# Reshaping a minibinder against a Nocardia serine protease

The target is a Nocardia serine protease, possibly just one domain of it: MAEPVPTREQARQLLARVFGPSTAFSILESNHGWICREMRPQETRPRTGPPTNLGMGSYVVNKHTGVITAHSSMGLEAIGKEFDQTTEAGLPPQGYQVYPKQRRIHLTRVFEDPNTIIYRVHLTFLANPDSPGITQDVEITKNPIRHRPTDRVSGVATSWAYAQSRSTGTWPAEGTIEQ

The starting design is a 66-residue minibinder: MTREELVEKLNEAFDKLFGYDDDFTIYAFVDEEDDDVVDLSFFKRGEIRKIYISEAEEFLKWYEEQ

The binder lays three strands against the target, with helices alongside. Its aromatic side chains meet the target's Leu54 loop and the surface around target His147, while its acidic groups pair with target Arg152 and Arg166. All structures here are modeled, so every effect on binding is a prediction rather than a measurement.

Each step mutates the template, meaning the best design so far. Residues belong to the binder unless labeled as the target's.

## Step 1: Met29, Thr41 and Arg51

With methionine in place of Phe29, threonine in place of Ser41 and arginine in place of Ile51, the binder is predicted to lose affinity.

In the template, these strand residues respectively rest on target His147 and Gly155, hydrogen-bond to target Ser159 and touch target Leu54. The variant has no reliable pose. A charge beside leucine may be costly, but the mutations cannot be judged separately.

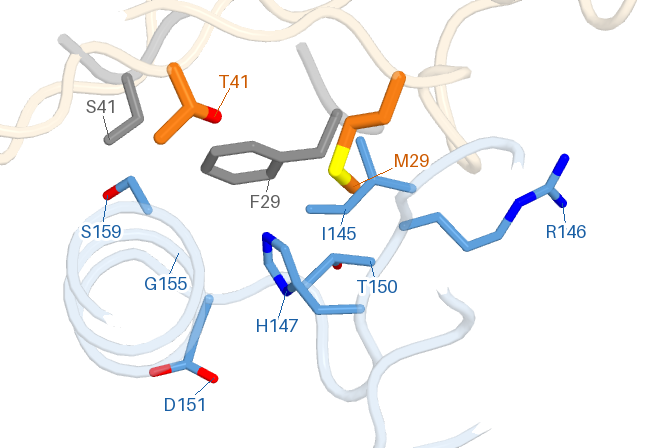
Methionine in place of Phe29 and threonine in place of Ser41 near target His147 and Ser159, with old side chains gray, new ones orange and target residues blue. Only one of the repeated predictions is pictured each time, with dashes for its possible hydrogen bonds; the text goes by what most predictions agree on, which may be fewer bonds.

## Step 2: Met45 and Leu55

Here's what methionine in place of Arg45 and leucine in place of Glu55 do: they sharply lower predicted affinity.

Arg45, in a loop, forms a salt bridge with target Glu38, and helical Glu55 hydrogen-bonds to target Ser73. Neither nonpolar replacement can make those bonds, which may be why the binder's placement becomes uncertain.

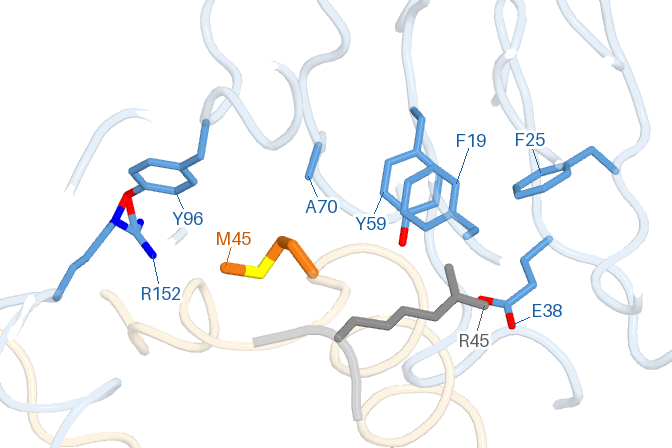
Methionine in place of Arg45, overlaid on the template's pose near target Glu38 and Tyr59.

## Step 3: Ile27 and Tyr40

Taken together, isoleucine in place of Tyr27 and tyrosine in place of Leu40 are expected to bind about as tightly as the template, which stays unchanged.

On the first strand, Tyr27 covers target Ile145, Arg146, His147 and Thr158 and hydrogen-bonds to that histidine. Isoleucine gives up the hydrogen bonding but packs against target Ile145, Ser159 and Tyr162. Tyr40 sits against target Leu54, which Leu40 only grazes. New packing may offset the lost bonds.

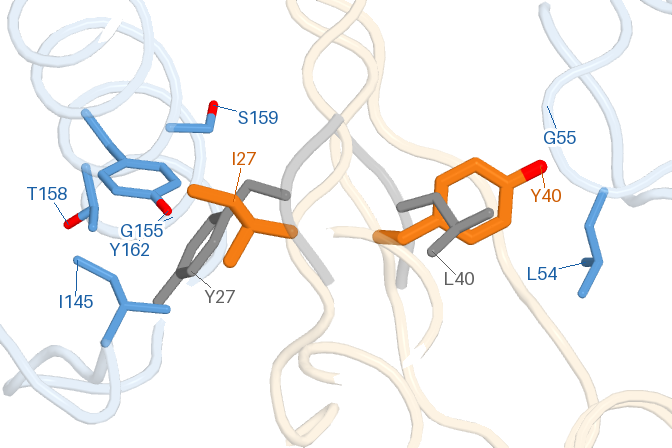
Isoleucine in place of Tyr27 and tyrosine in place of Leu40, with target Leu54, Ile145 and Tyr162.

## Step 4: Glu24, Ala42 and Leu52

With glutamate in place of Phe24, alanine in place of Phe42 and leucine in place of Tyr52, modeled affinity falls steeply.

Phe24 has no stable target contact, but the strand residues Phe42 and Tyr52 lie on target Gly55 and Met74. No convincing pose emerges. Removing these rings could cost both interface surface and support for the fold.

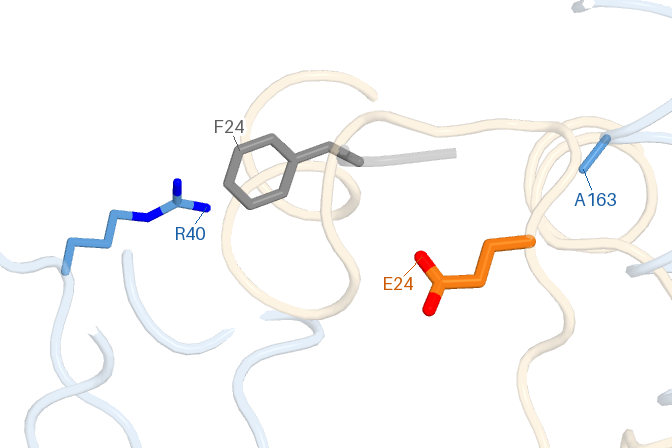
Glutamate in place of Phe24, overlaid on the template's pose near target Arg40 and Ala163.

## Step 5: Gln27 and Asn32

Glutamine in place of Tyr27 and asparagine in place of Glu32 lower predicted affinity.

Glutamine can hydrogen-bond, but offers less nonpolar surface than tyrosine or isoleucine. Asparagine shortens a loop side chain that touches target Thr150. Either could matter, and the pose is too uncertain to tell.

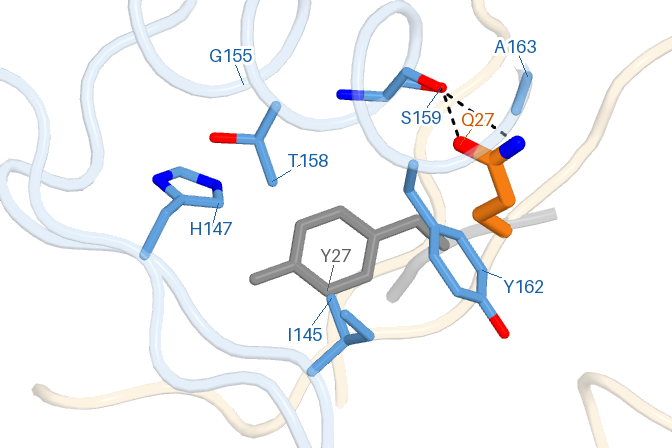
Glutamine in place of Tyr27, with target Ile145, His147 and Tyr162.

## Step 6: Pro40 and Gly41

A variant with proline in place of Leu40 and glycine in place of Ser41 is predicted to bind far less tightly.

Both sit in the second strand. Proline lacks a backbone NH and tends to disrupt sheets, while glycine adds flexibility and removes the hydroxyl that meets target Ser159. A destabilized strand would explain the lack of a dependable pose.

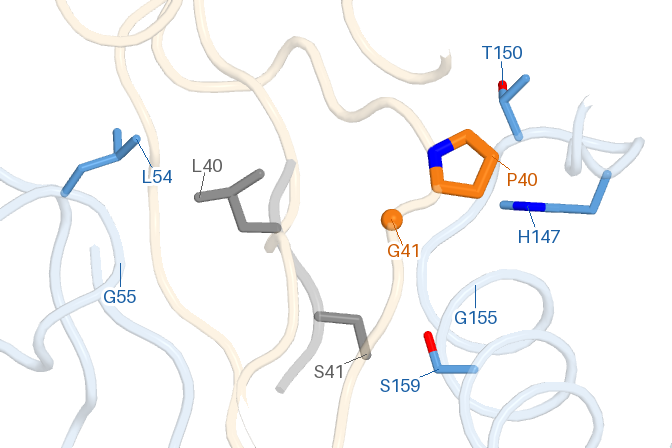
Proline in place of Leu40 and glycine in place of Ser41, overlaid on the template's pose near target Leu54 and Ser159.

## Step 7: Phe27 and Gly39

With phenylalanine in place of Tyr27 and glycine in place of Asp39, the binder shows a computed loss in affinity.

Position 27 keeps its ring but loses its hydroxyl. Position 39, on the second strand, loses the charge that pairs with target Arg152. The placement is unreliable; since step 3 tolerates losing the hydroxyl, glycine is a reasonable but unproven suspect.

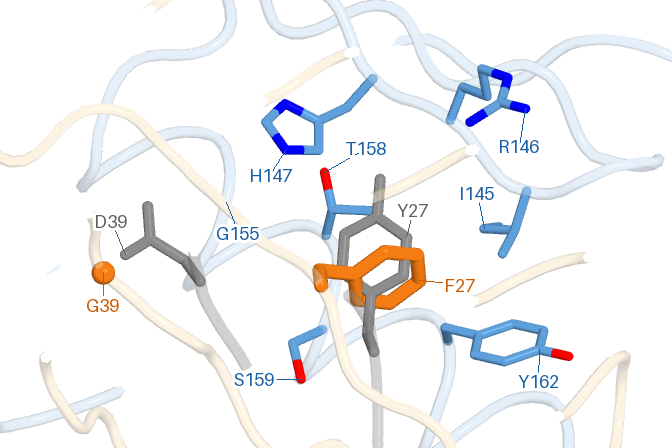
Phenylalanine in place of Tyr27 and glycine in place of Asp39, with target Ile145, His147 and Ser159.

## Step 8: Thr27 and Tyr39

Threonine in place of Tyr27 and tyrosine in place of Asp39 reduce expected affinity.

Threonine is probably too small to cover the patch around target Ile145, and tyrosine cannot form a salt bridge with target Arg152. Without a trustworthy pose, their shares of the loss remain unknown.

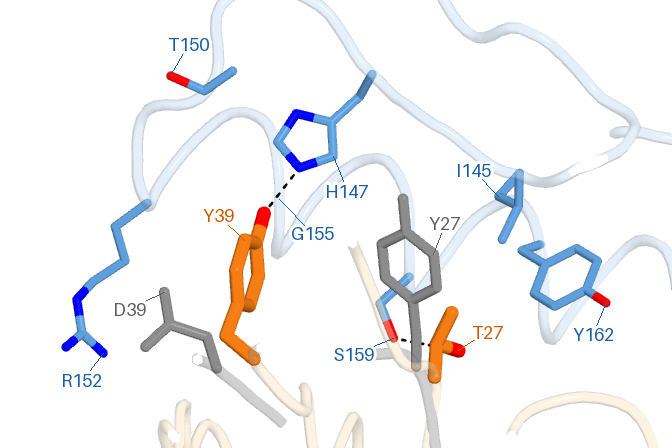
Threonine in place of Tyr27 and tyrosine in place of Asp39, with target His147 and Arg152.

## Step 9: Asp42 and Phe50

Together, aspartate in place of Phe42 and phenylalanine in place of Lys50 are predicted to bind much less tightly than the template.

Lys50, on the third strand, makes a backbone hydrogen bond with target Ser73, and its charge sits near target Arg152. Removing that possible repulsion sounds helpful, yet no clear pose results. As in step 4, a large loss accompanies removal of the ring lying on target Gly55.

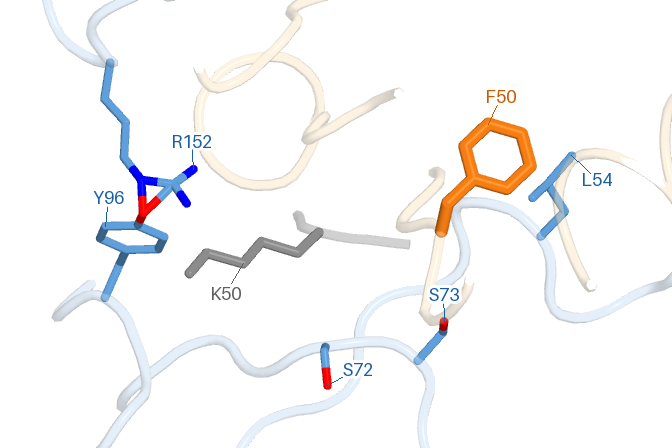
Phenylalanine in place of Lys50, overlaid on the template's pose near target Ser73 and Arg152.

## Step 10: Phe49 and Lys52

With phenylalanine in place of Arg49 and lysine in place of Tyr52, the binder shows a large predicted gain in affinity and becomes the template.

On the third strand, Arg49 touches target Gly57 and hydrogen-bonds to target Tyr59. Phenylalanine trades that bond for wider packing across target Gly57, Ala70, His71 and Ser72, a surface that seems to suit a flat ring. Lys52 gives up tyrosine's contact with target Met74. The pose also shifts, bringing Phe18 onto target Pro46 and Thr25 onto target Tyr162, so Phe49 cannot take sole credit.

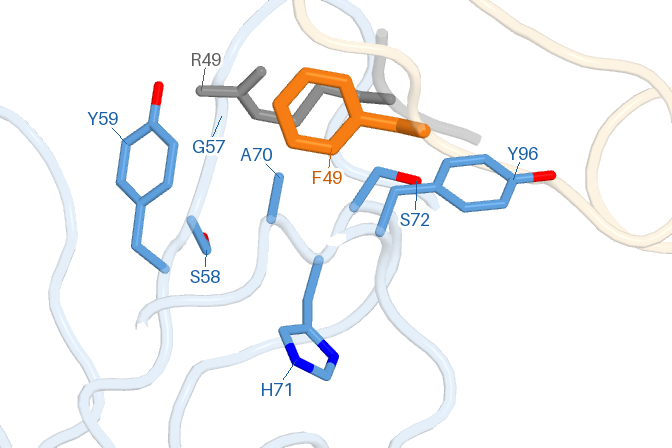
Phenylalanine in place of Arg49, with target Gly57, Tyr59, Ala70 and His71.

## Step 11: Phe39, Gln46 and Leu48

Here's what phenylalanine in place of Asp39, glutamine in place of Gly46 and leucine in place of Ile48 do: they raise modeled affinity, and all are carried forward.

Asp39's bonds to target Tyr96 and Arg152 disappear, and Phe39 finds no consistent partner here. On the third strand, Gln46 brushes target Trp160 but loses glycine's backbone bond to target Gln179. Leu48 keeps isoleucine's contacts with target Tyr96, Arg152 and Val156. These contacts do not readily explain the gain, though they suggest that Asp39's salt bridge is dispensable.

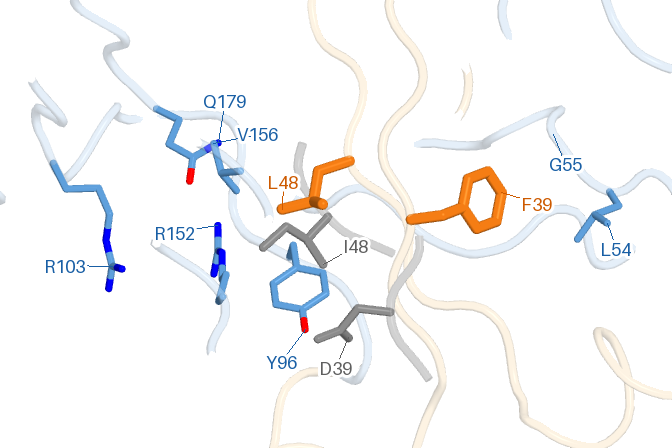
Leucine in place of Ile48 and phenylalanine in place of Asp39, with target Tyr96, Arg152 and Val156.

## Step 12: Met25 and Lys26

A variant with methionine in place of Thr25 and lysine in place of Ile26 is predicted to bind more tightly, and it becomes the template.

Thr25, in a loop, touches target Tyr162 and Ala163 and hydrogen-bonds to target Arg166. Methionine keeps only the tyrosine contact, a good match for its sulfur-containing chain. Lys26 reaches target Gly55, whereas isoleucine merely skims target Tyr162. Elsewhere, Asp15 regains its starting salt bridge with target Arg166, and Phe29 meets target Arg152. Other hydrogen bonds are lost, so the benefit may lie in the overall fit.

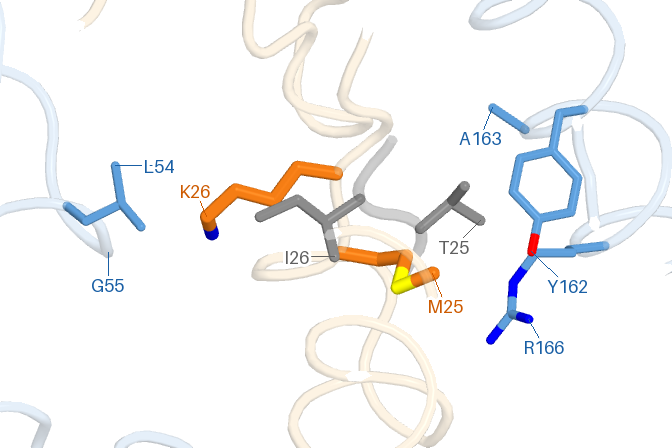
Methionine in place of Thr25 and lysine in place of Ile26, with target Gly55, Tyr162 and Arg166.

## Step 13: Ile10 and Gln11

With isoleucine in place of Leu10 and glutamine in place of Asn11, predicted affinity drops, so the template stands.

In the first helix, position 10 loses its faint contact with target Leu54, while the longer Gln11 packs more fully on target Ile145. However, the salt bridges from Asp15 to target Arg166 and from Lys44 to target Glu38 vanish, perhaps outweighing that local improvement.

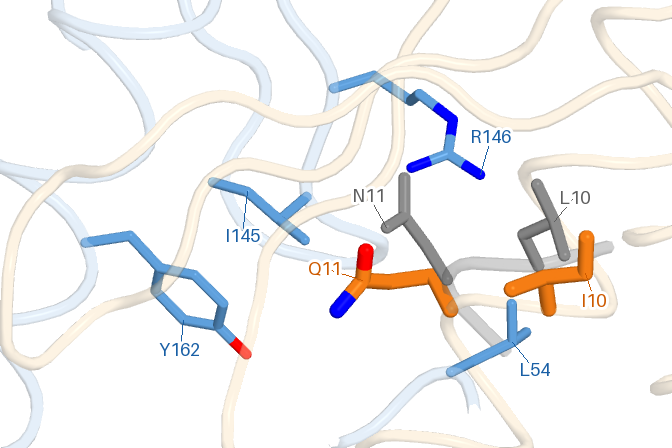
Glutamine in place of Asn11 and isoleucine in place of Leu10, with target Leu54 and Ile145.

## Step 14: Pro27 and Ile48

Proline in place of Tyr27 and isoleucine in place of Leu48 greatly lower computed affinity.

No credible pose remains. Isoleucine at 48 works in earlier templates, making proline the likelier cause. It could distort the strand while removing a ring that now spans target Ile145, His147, Thr158, Ser159 and Tyr162.

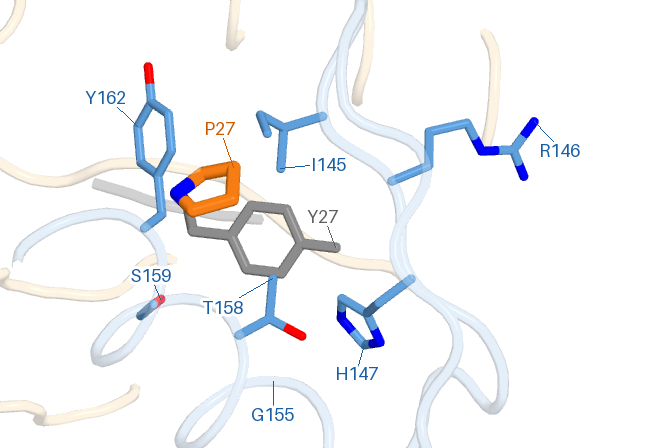
Proline in place of Tyr27, with target Ile145, His147 and Tyr162.

## Step 15: Ala34 and Leu58

Taken together, alanine in place of Asp34 and leucine in place of Glu58 are expected to match the template's affinity, and neither is kept.

Alanine removes a loop salt bridge to target Arg152, which Asp31 can also serve. In the second helix, Leu58 only grazes target Pro51 and Thr52, adding little to glutamate's light touch on the latter. Tyr27 gains contacts, possibly compensating for the lost bridge.

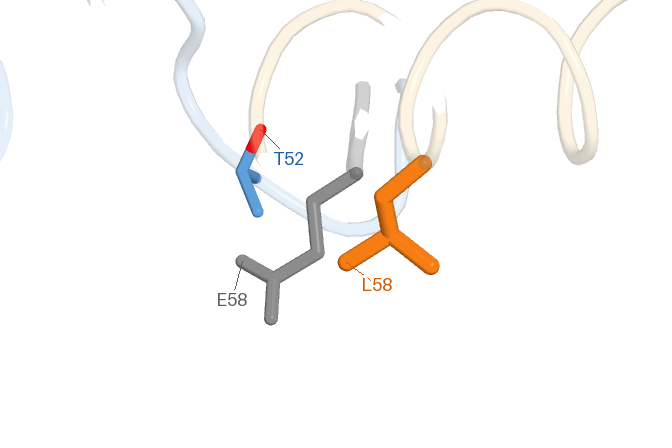
Leucine in place of Glu58, beside target Thr52.

## What this target wants from a binder

The best design carries the mutations of steps 10, 11 and 12, and is predicted to bind far better than the start: MTREELVEKLNEAFDKLFGYDDDFMKYAFVDEEDDDVVFLSFFKRQELFKIKISEAEEFLKWYEEQ

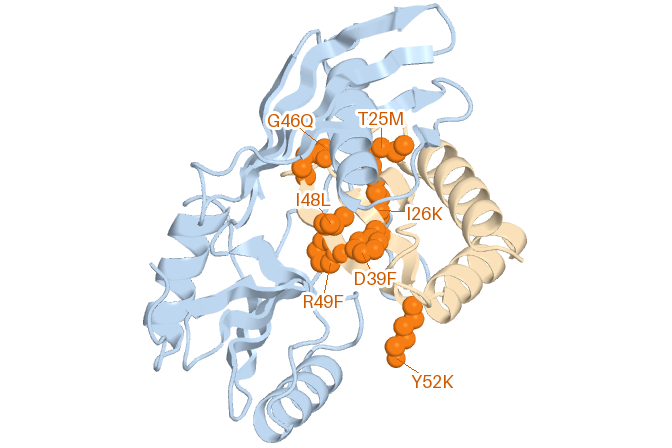
The final complex, with the target pale blue, the binder pale orange and side chains that differ from the start as orange spheres.

The predictions favor broad nonpolar and aromatic packing from the strands. Phe49 covers the patch around target Gly57 and Ala70. Leu48 meets target Tyr96 and Arg152, as does Phe39 in the final model. Tyr27 and Phe29 lie against target His147, although isoleucine at 27 is tolerated alongside Tyr40. Phe42 rests on target Met56, Met25 on target Tyr162, and Phe14, Ile51 and Phe59 on target Leu54.

Around this packing, the models favor complementary polar groups: Asp15 and Asp22 for target Arg166, Asp31 for target Arg152, Lys44 and Arg45 for target Glu38, and Ser41 and Gln46 for target Ser159.

They disfavor proline in the strands, smaller polar residues at 27, loss of the ring at 42, and stripping the polar groups from 45 and 55 together. Because every mutation arrives with others, these preferences are firmer for combinations than for single residues.